Student: An arginine on one of the target's helices meets two aromatic and two acidic side chains of an 86-residue minibinder. The target is a stress-response A/B barrel domain-containing protein from Actinomycetes.

Target sequence: MMIQHTVCFTLVHPTGSDAERDFLTTAAAVLPNVPGVTGFRIARQVGSQSDLRWQFSMDFPDSATYAAYDAHPDHRGFVESRWIAEVSSFTEFDFEPYDGAAA

Starting binder: SLEEILDAFERLVDRVAEDPEGIEASYEEAKEFYRRFFDQVEAEIEAGDYDARDVRRLQRRFYELMARFMALYRAHREEQRRLAQQ

Tutor: That is target Arg76, facing the binder's second helix. Every structure here is predicted, and every effect comes from comparing computed interfaces rather than from measurement. Each design is made from, and judged against, the best so far, called the incumbent.

Student: Binder Arg74, on the third helix, touches target Val12 and Ser88 and hydrogen-bonds to the Val87 backbone. What does R74T do?

Tutor: It is expected to hurt. The model cannot place this binder reliably; threonine may be too short to reach those partners.

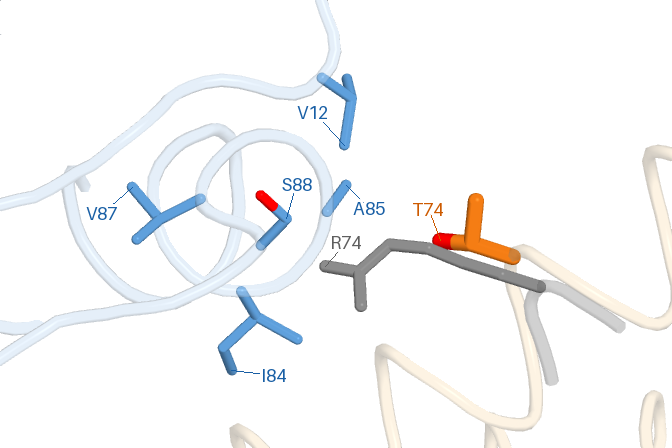
R74T near target Val12, Val87 and Ser88, with the old side chain gray, the new one orange and target residues blue. Dashes in these pictures mark polar contacts in a single prediction; only those that persist from model to model count as bonds in the text.

Student: What about R35D, on the second helix, where the arginine only grazes target Arg76?

Tutor: The score is about level, so the incumbent stays. Aspartate forms a salt bridge with target Arg76 but sits near negative Glu80. Attraction and repulsion may cancel, though other contacts also rearrange.

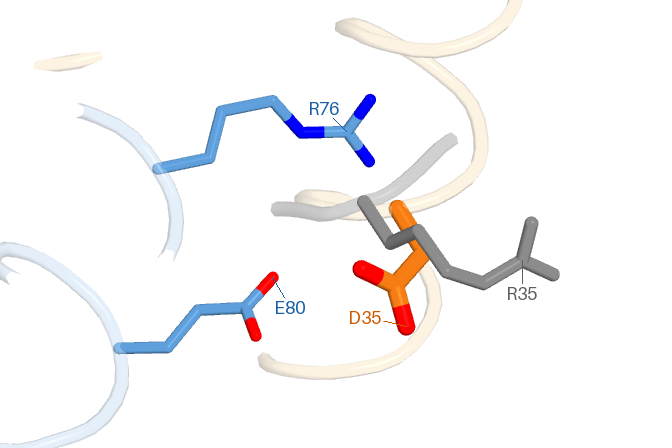
R35D beside target Arg76 and Glu80.

Student: Its neighbour Tyr34 rests against target Arg76 and Val79. How does Y34R fare?

Tutor: It is predicted to bind worse, and its placement is uncertain. A positive charge probably sits badly beside target Arg76.

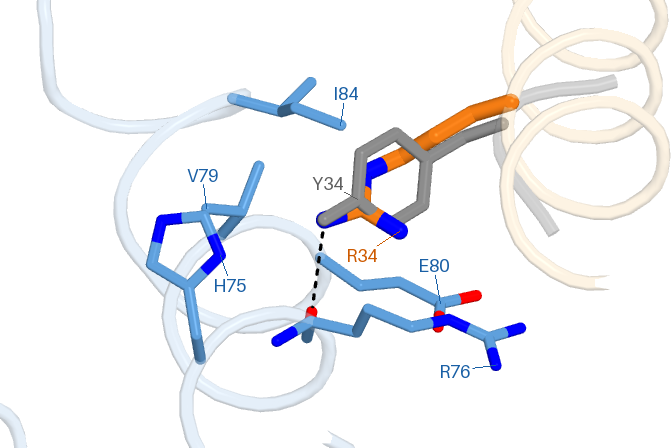
Y34R near target Arg76, Val79 and Glu80.

Student: And R35S, replacing the arginine that brushes target Arg76?

Tutor: Predicted binding hardly changes. Serine makes similarly faint contact, suggesting that this side chain contributes little.

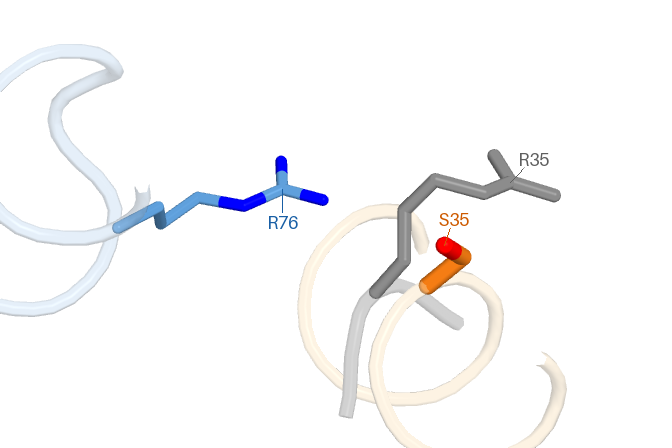
R35S beside target Arg76.

Student: Binder Arg60, on the third helix, just reaches target Glu92. What follows from R60Y?

Tutor: It roughly ties by the score and is not kept. With no dependable pose, contacts cannot explain why.

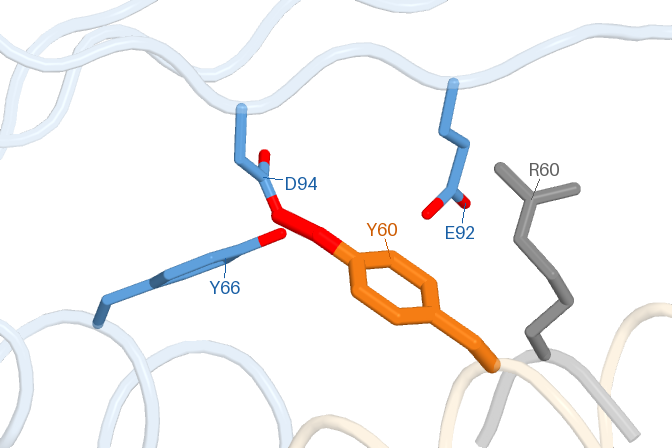
R60Y near target Tyr66, Glu92 and Asp94.

Student: What if Y34D replaces the ring lying on target Arg76 and Val79?

Tutor: That design is inferior by the score and lacks a trustworthy pose. Since either charge does poorly, losing the ring may be the problem.

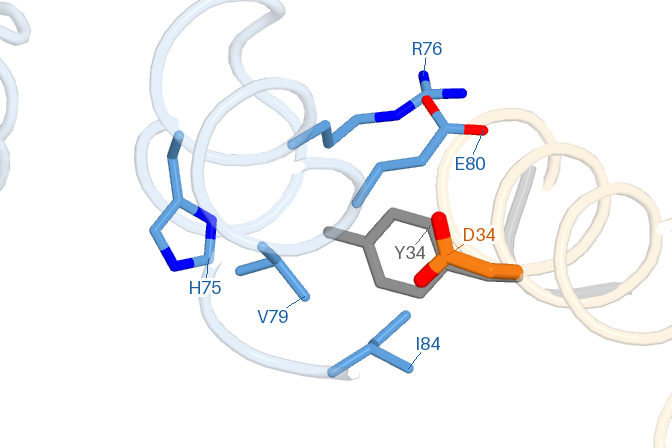
Y34D overlaid on the earlier pose, near target Arg76 and Val79.

Student: R74E reverses the charge beside target Val12, Val87 and Ser88. What happens?

Tutor: Binding is less likely, by the model, and the geometry is unclear. Glutamate cannot donate arginine's hydrogen bond to the target backbone, which may matter.

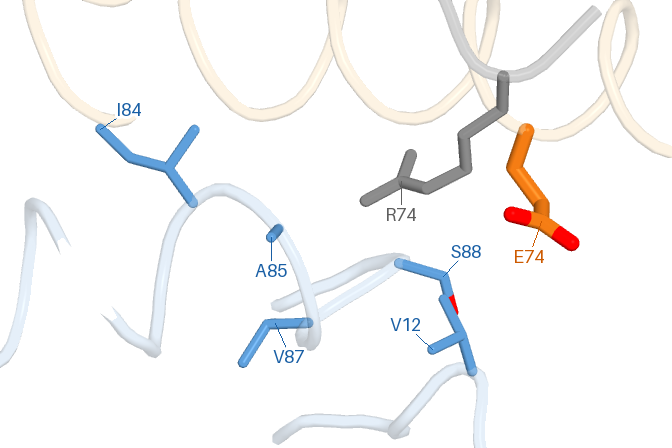
R74E near target Val12, Val87 and Ser88.

Student: Binder Tyr63, on the third helix, leans on target Phe90. What does Y63H give?

Tutor: It is predicted to bind far better and becomes the incumbent. Histidine touches and hydrogen-bonds to target Asp70, which also gains a salt bridge from binder Arg56. A smaller polar ring seems to suit this acidic spot.

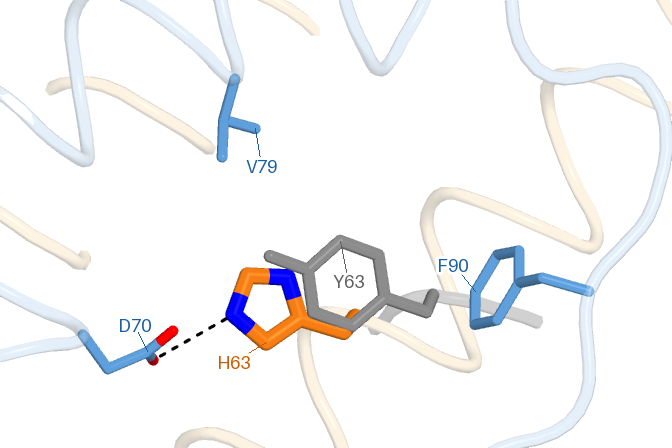
Y63H among target Asp70, Val79 and Phe90.

Student: One turn along, binder Ala67 contacts target Phe90. How about A67S?

Tutor: That is expected to hurt greatly. Serine still meets the ring, but its hydroxyl probably gives up water without finding a partner.

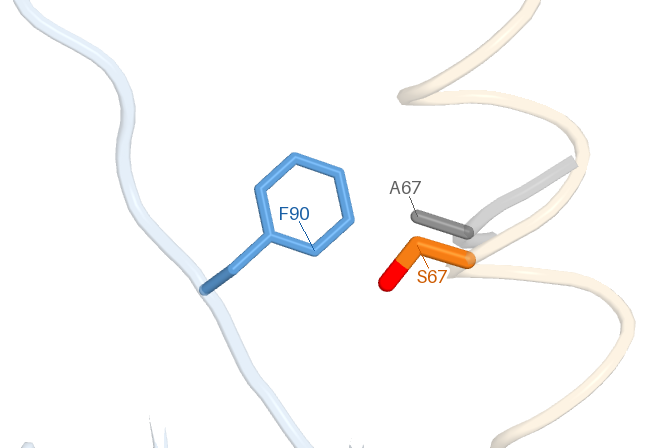
A67S beside target Phe90.

Student: And A67N, at that same contact with target Phe90?

Tutor: It is far inferior by the score. The contact persists, but binder Tyr34 loses target Ile84, and binder Arg74 loses a hydrogen bond to the target's Ala85 backbone. Added bulk or polarity appears unwelcome here.

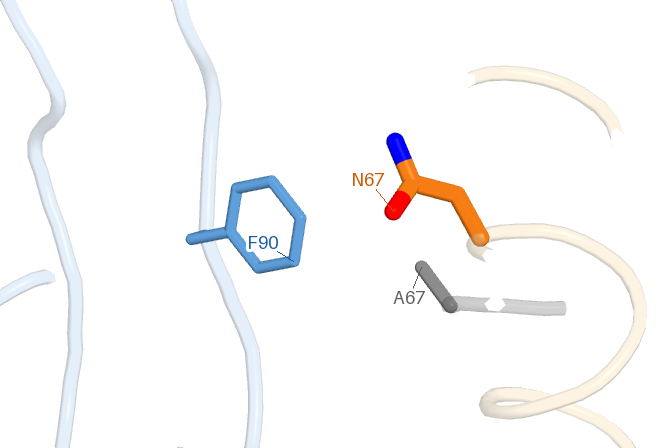
A67N beside target Phe90.

Student: Binder Gln59, on the third helix, nestles against target Ala67 and Asp70, hydrogen-bonding to the former's backbone and to the latter. What does Q59K do?

Tutor: The model makes it less likely to bind. Lysine forms a salt bridge with target Asp70, but the pose shifts. One charge pair apparently cannot replace glutamine's close fit.

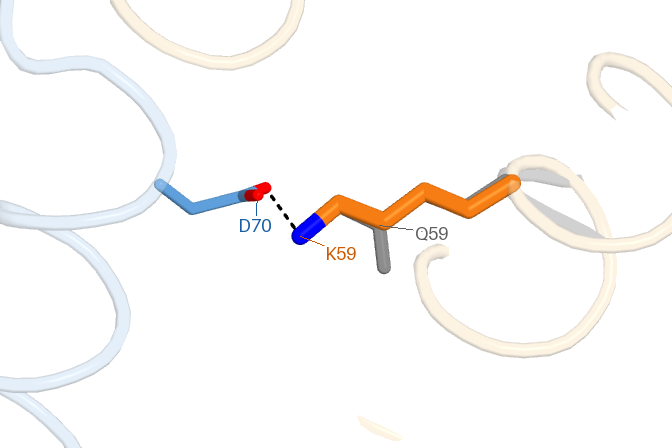
Q59K beside target Asp70, with the old binder overlaid on the new pose.

Student: Nearby, binder Arg56 touches target Tyr66 and Ala67, hydrogen-bonds to that tyrosine, and forms salt bridges with Asp70 and Asp94. What about R56N?

Tutor: It is superior by the score, so R56N joins Y63H in the incumbent. Asparagine lies against target Tyr66 and hydrogen-bonds to Ser63 through both backbone and side chain. Binder Arg60 takes over bonds to target Tyr66 and Asp70, perhaps because the shorter residue leaves room.

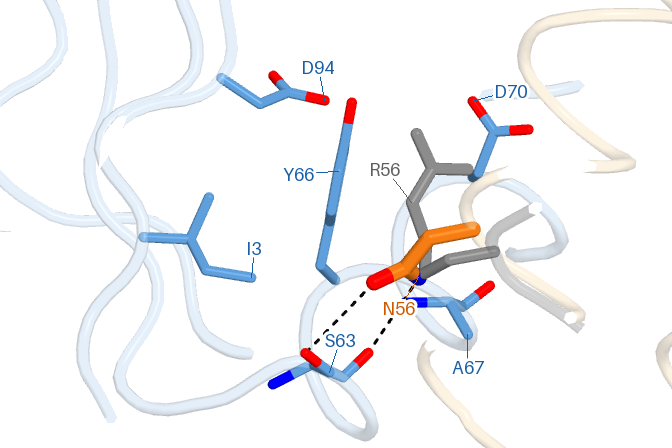
R56N among target Ser63, Tyr66, Asp70 and Asp94.

Student: Binder Tyr34 now touches target Arg76, Val79, Glu80 and Ile84, and hydrogen-bonds to the Arg76 backbone. How does Y34D fare here?

Tutor: It is predicted to bind worse. Aspartate pairs with target Arg76 but approaches the like-charged Glu80, probably a poor exchange for broad packing.

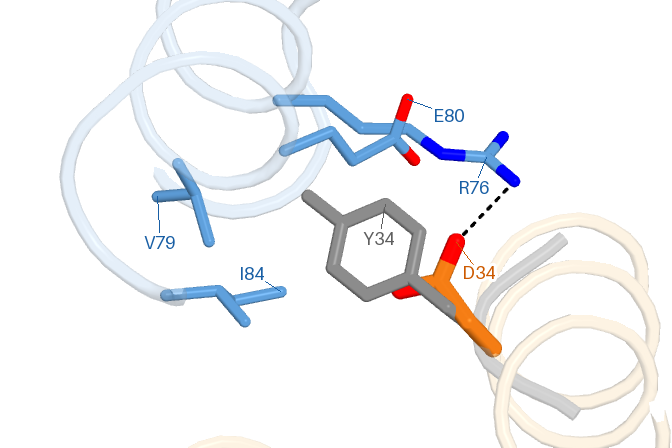
Y34D among target Arg76, Val79, Glu80 and Ile84.

Student: And Y34R, replacing that same tyrosine on the target helix?

Tutor: Binding becomes much less likely, by the model. No reliable arrangement emerges; a flexible, charged chain presumably covers this patch poorly.

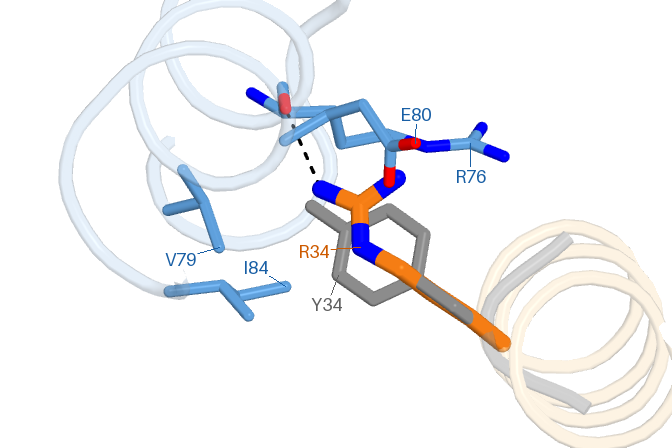
Y34R near target Arg76, Val79, Glu80 and Ile84.

Student: Y34F removes the hydroxyl from the residue bonded to the target's Arg76 backbone. Does that matter?

Tutor: The score is essentially unchanged, and tyrosine stays. Phenylalanine lacks the hydrogen bond but still covers target Arg76, Val79 and Glu80, suggesting that the ring does most of the work.

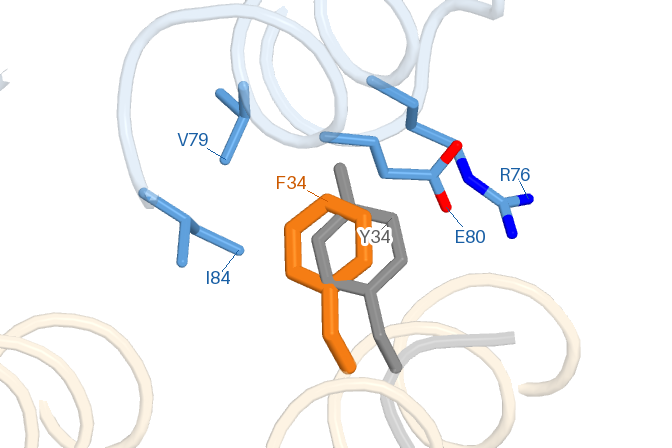
Y34F against target Arg76, Val79 and Glu80.

Student: What does Y34K do to the tyrosine's contact around target Arg76 and Val79?

Tutor: It is expected to hurt badly. The pose is too doubtful to read, but the result fits a need for an aromatic ring.

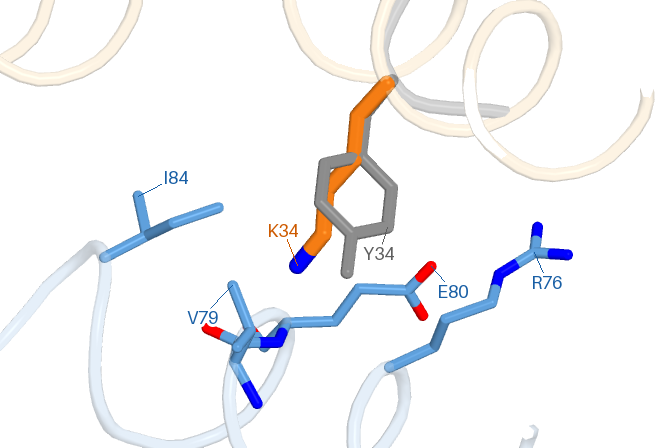
Y34K overlaid on the earlier pose, near target Arg76 and Val79.

Student: Binder Asn56 hydrogen-bonds to target Ser63 and touches Tyr66. What about N56H?

Tutor: It is predicted to bind far worse. Histidine keeps target Tyr66 and bonds to Asp94, but drops the Ser63 bonds. Arginine lacks those too, so they may explain asparagine's advantage.

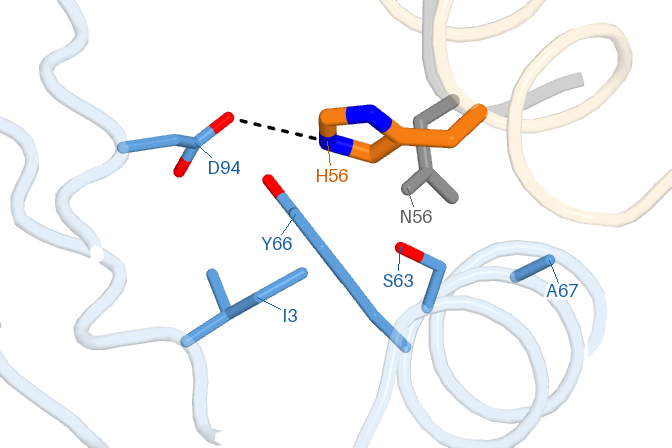
N56H among target Ser63, Tyr66 and Asp94.

Student: Binder Phe38, on the second helix, sits against target Asp70, Ala71 and Arg76. What comes of F38G?

Tutor: It is expected to help and is kept. Glycine scarcely meets target Ala71 and Arg76. The backbone of binder Arg35 gains a hydrogen bond to target Arg76, while binder Tyr34 loses target Ile84. Removing bulk may let the helix settle, but the contacts do not clearly explain the gain, and glycine usually destabilizes helices.

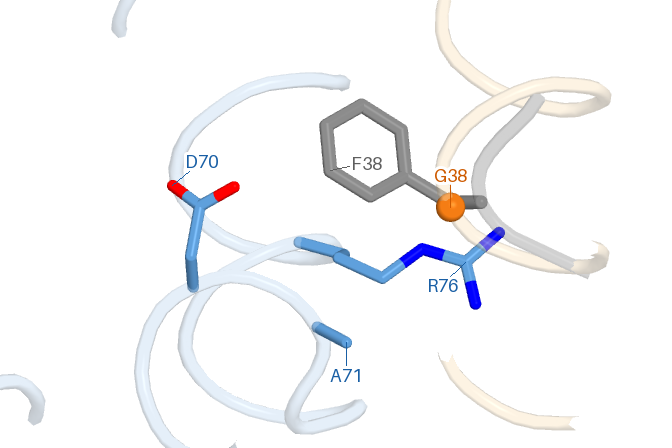
F38G near target Asp70, Ala71 and Arg76.

Student: Which design is best overall?

Tutor: F38G/R56N/Y63H, which is predicted to bind far better than the start and has a confidently modelled interface.

Its sequence: SLEEILDAFERLVDRVAEDPEGIEASYEEAKEFYRRFGDQVEAEIEAGDYDARDVNRLQRRFHELMARFMALYRAHREEQRRLAQQ

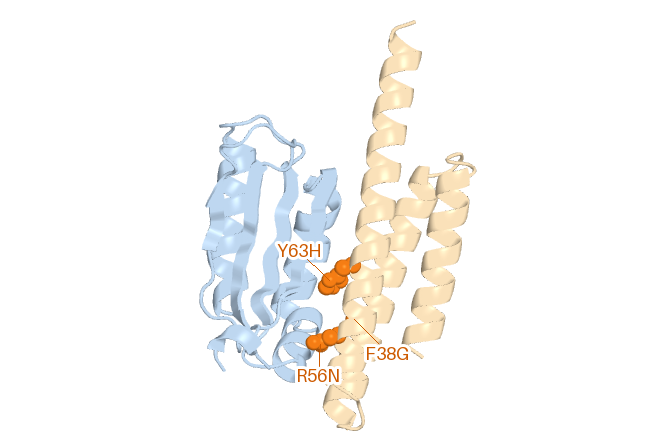
The final complex, with the target pale blue, the binder pale orange and changed side chains as orange spheres.

Student: So what does this target want from a binder?

Tutor: On the binder's second helix, the predictions favor an aromatic ring at 34 over target Arg76 and Val79, and glycine over phenylalanine at 38. On the third, they favor asparagine at 56 for target Ser63, glutamine at 59 and histidine at 63 for target Asp70, alanine at 67 against target Phe90, and arginine at 74 by target Val12 and Ser88.

Binder Asp39 and Glu42 also form salt bridges with target Arg76, and binder Met66 and Met70 cover the hydrophobic patch around target Ile84, though no mutation tests them.

The predictions disfavor charge at binder position 34, larger polar residues at 67, histidine at 56, lysine at 59, and threonine or glutamate at 74. Overall, they favor close fit and well-placed hydrogen bonds over simply adding salt bridges.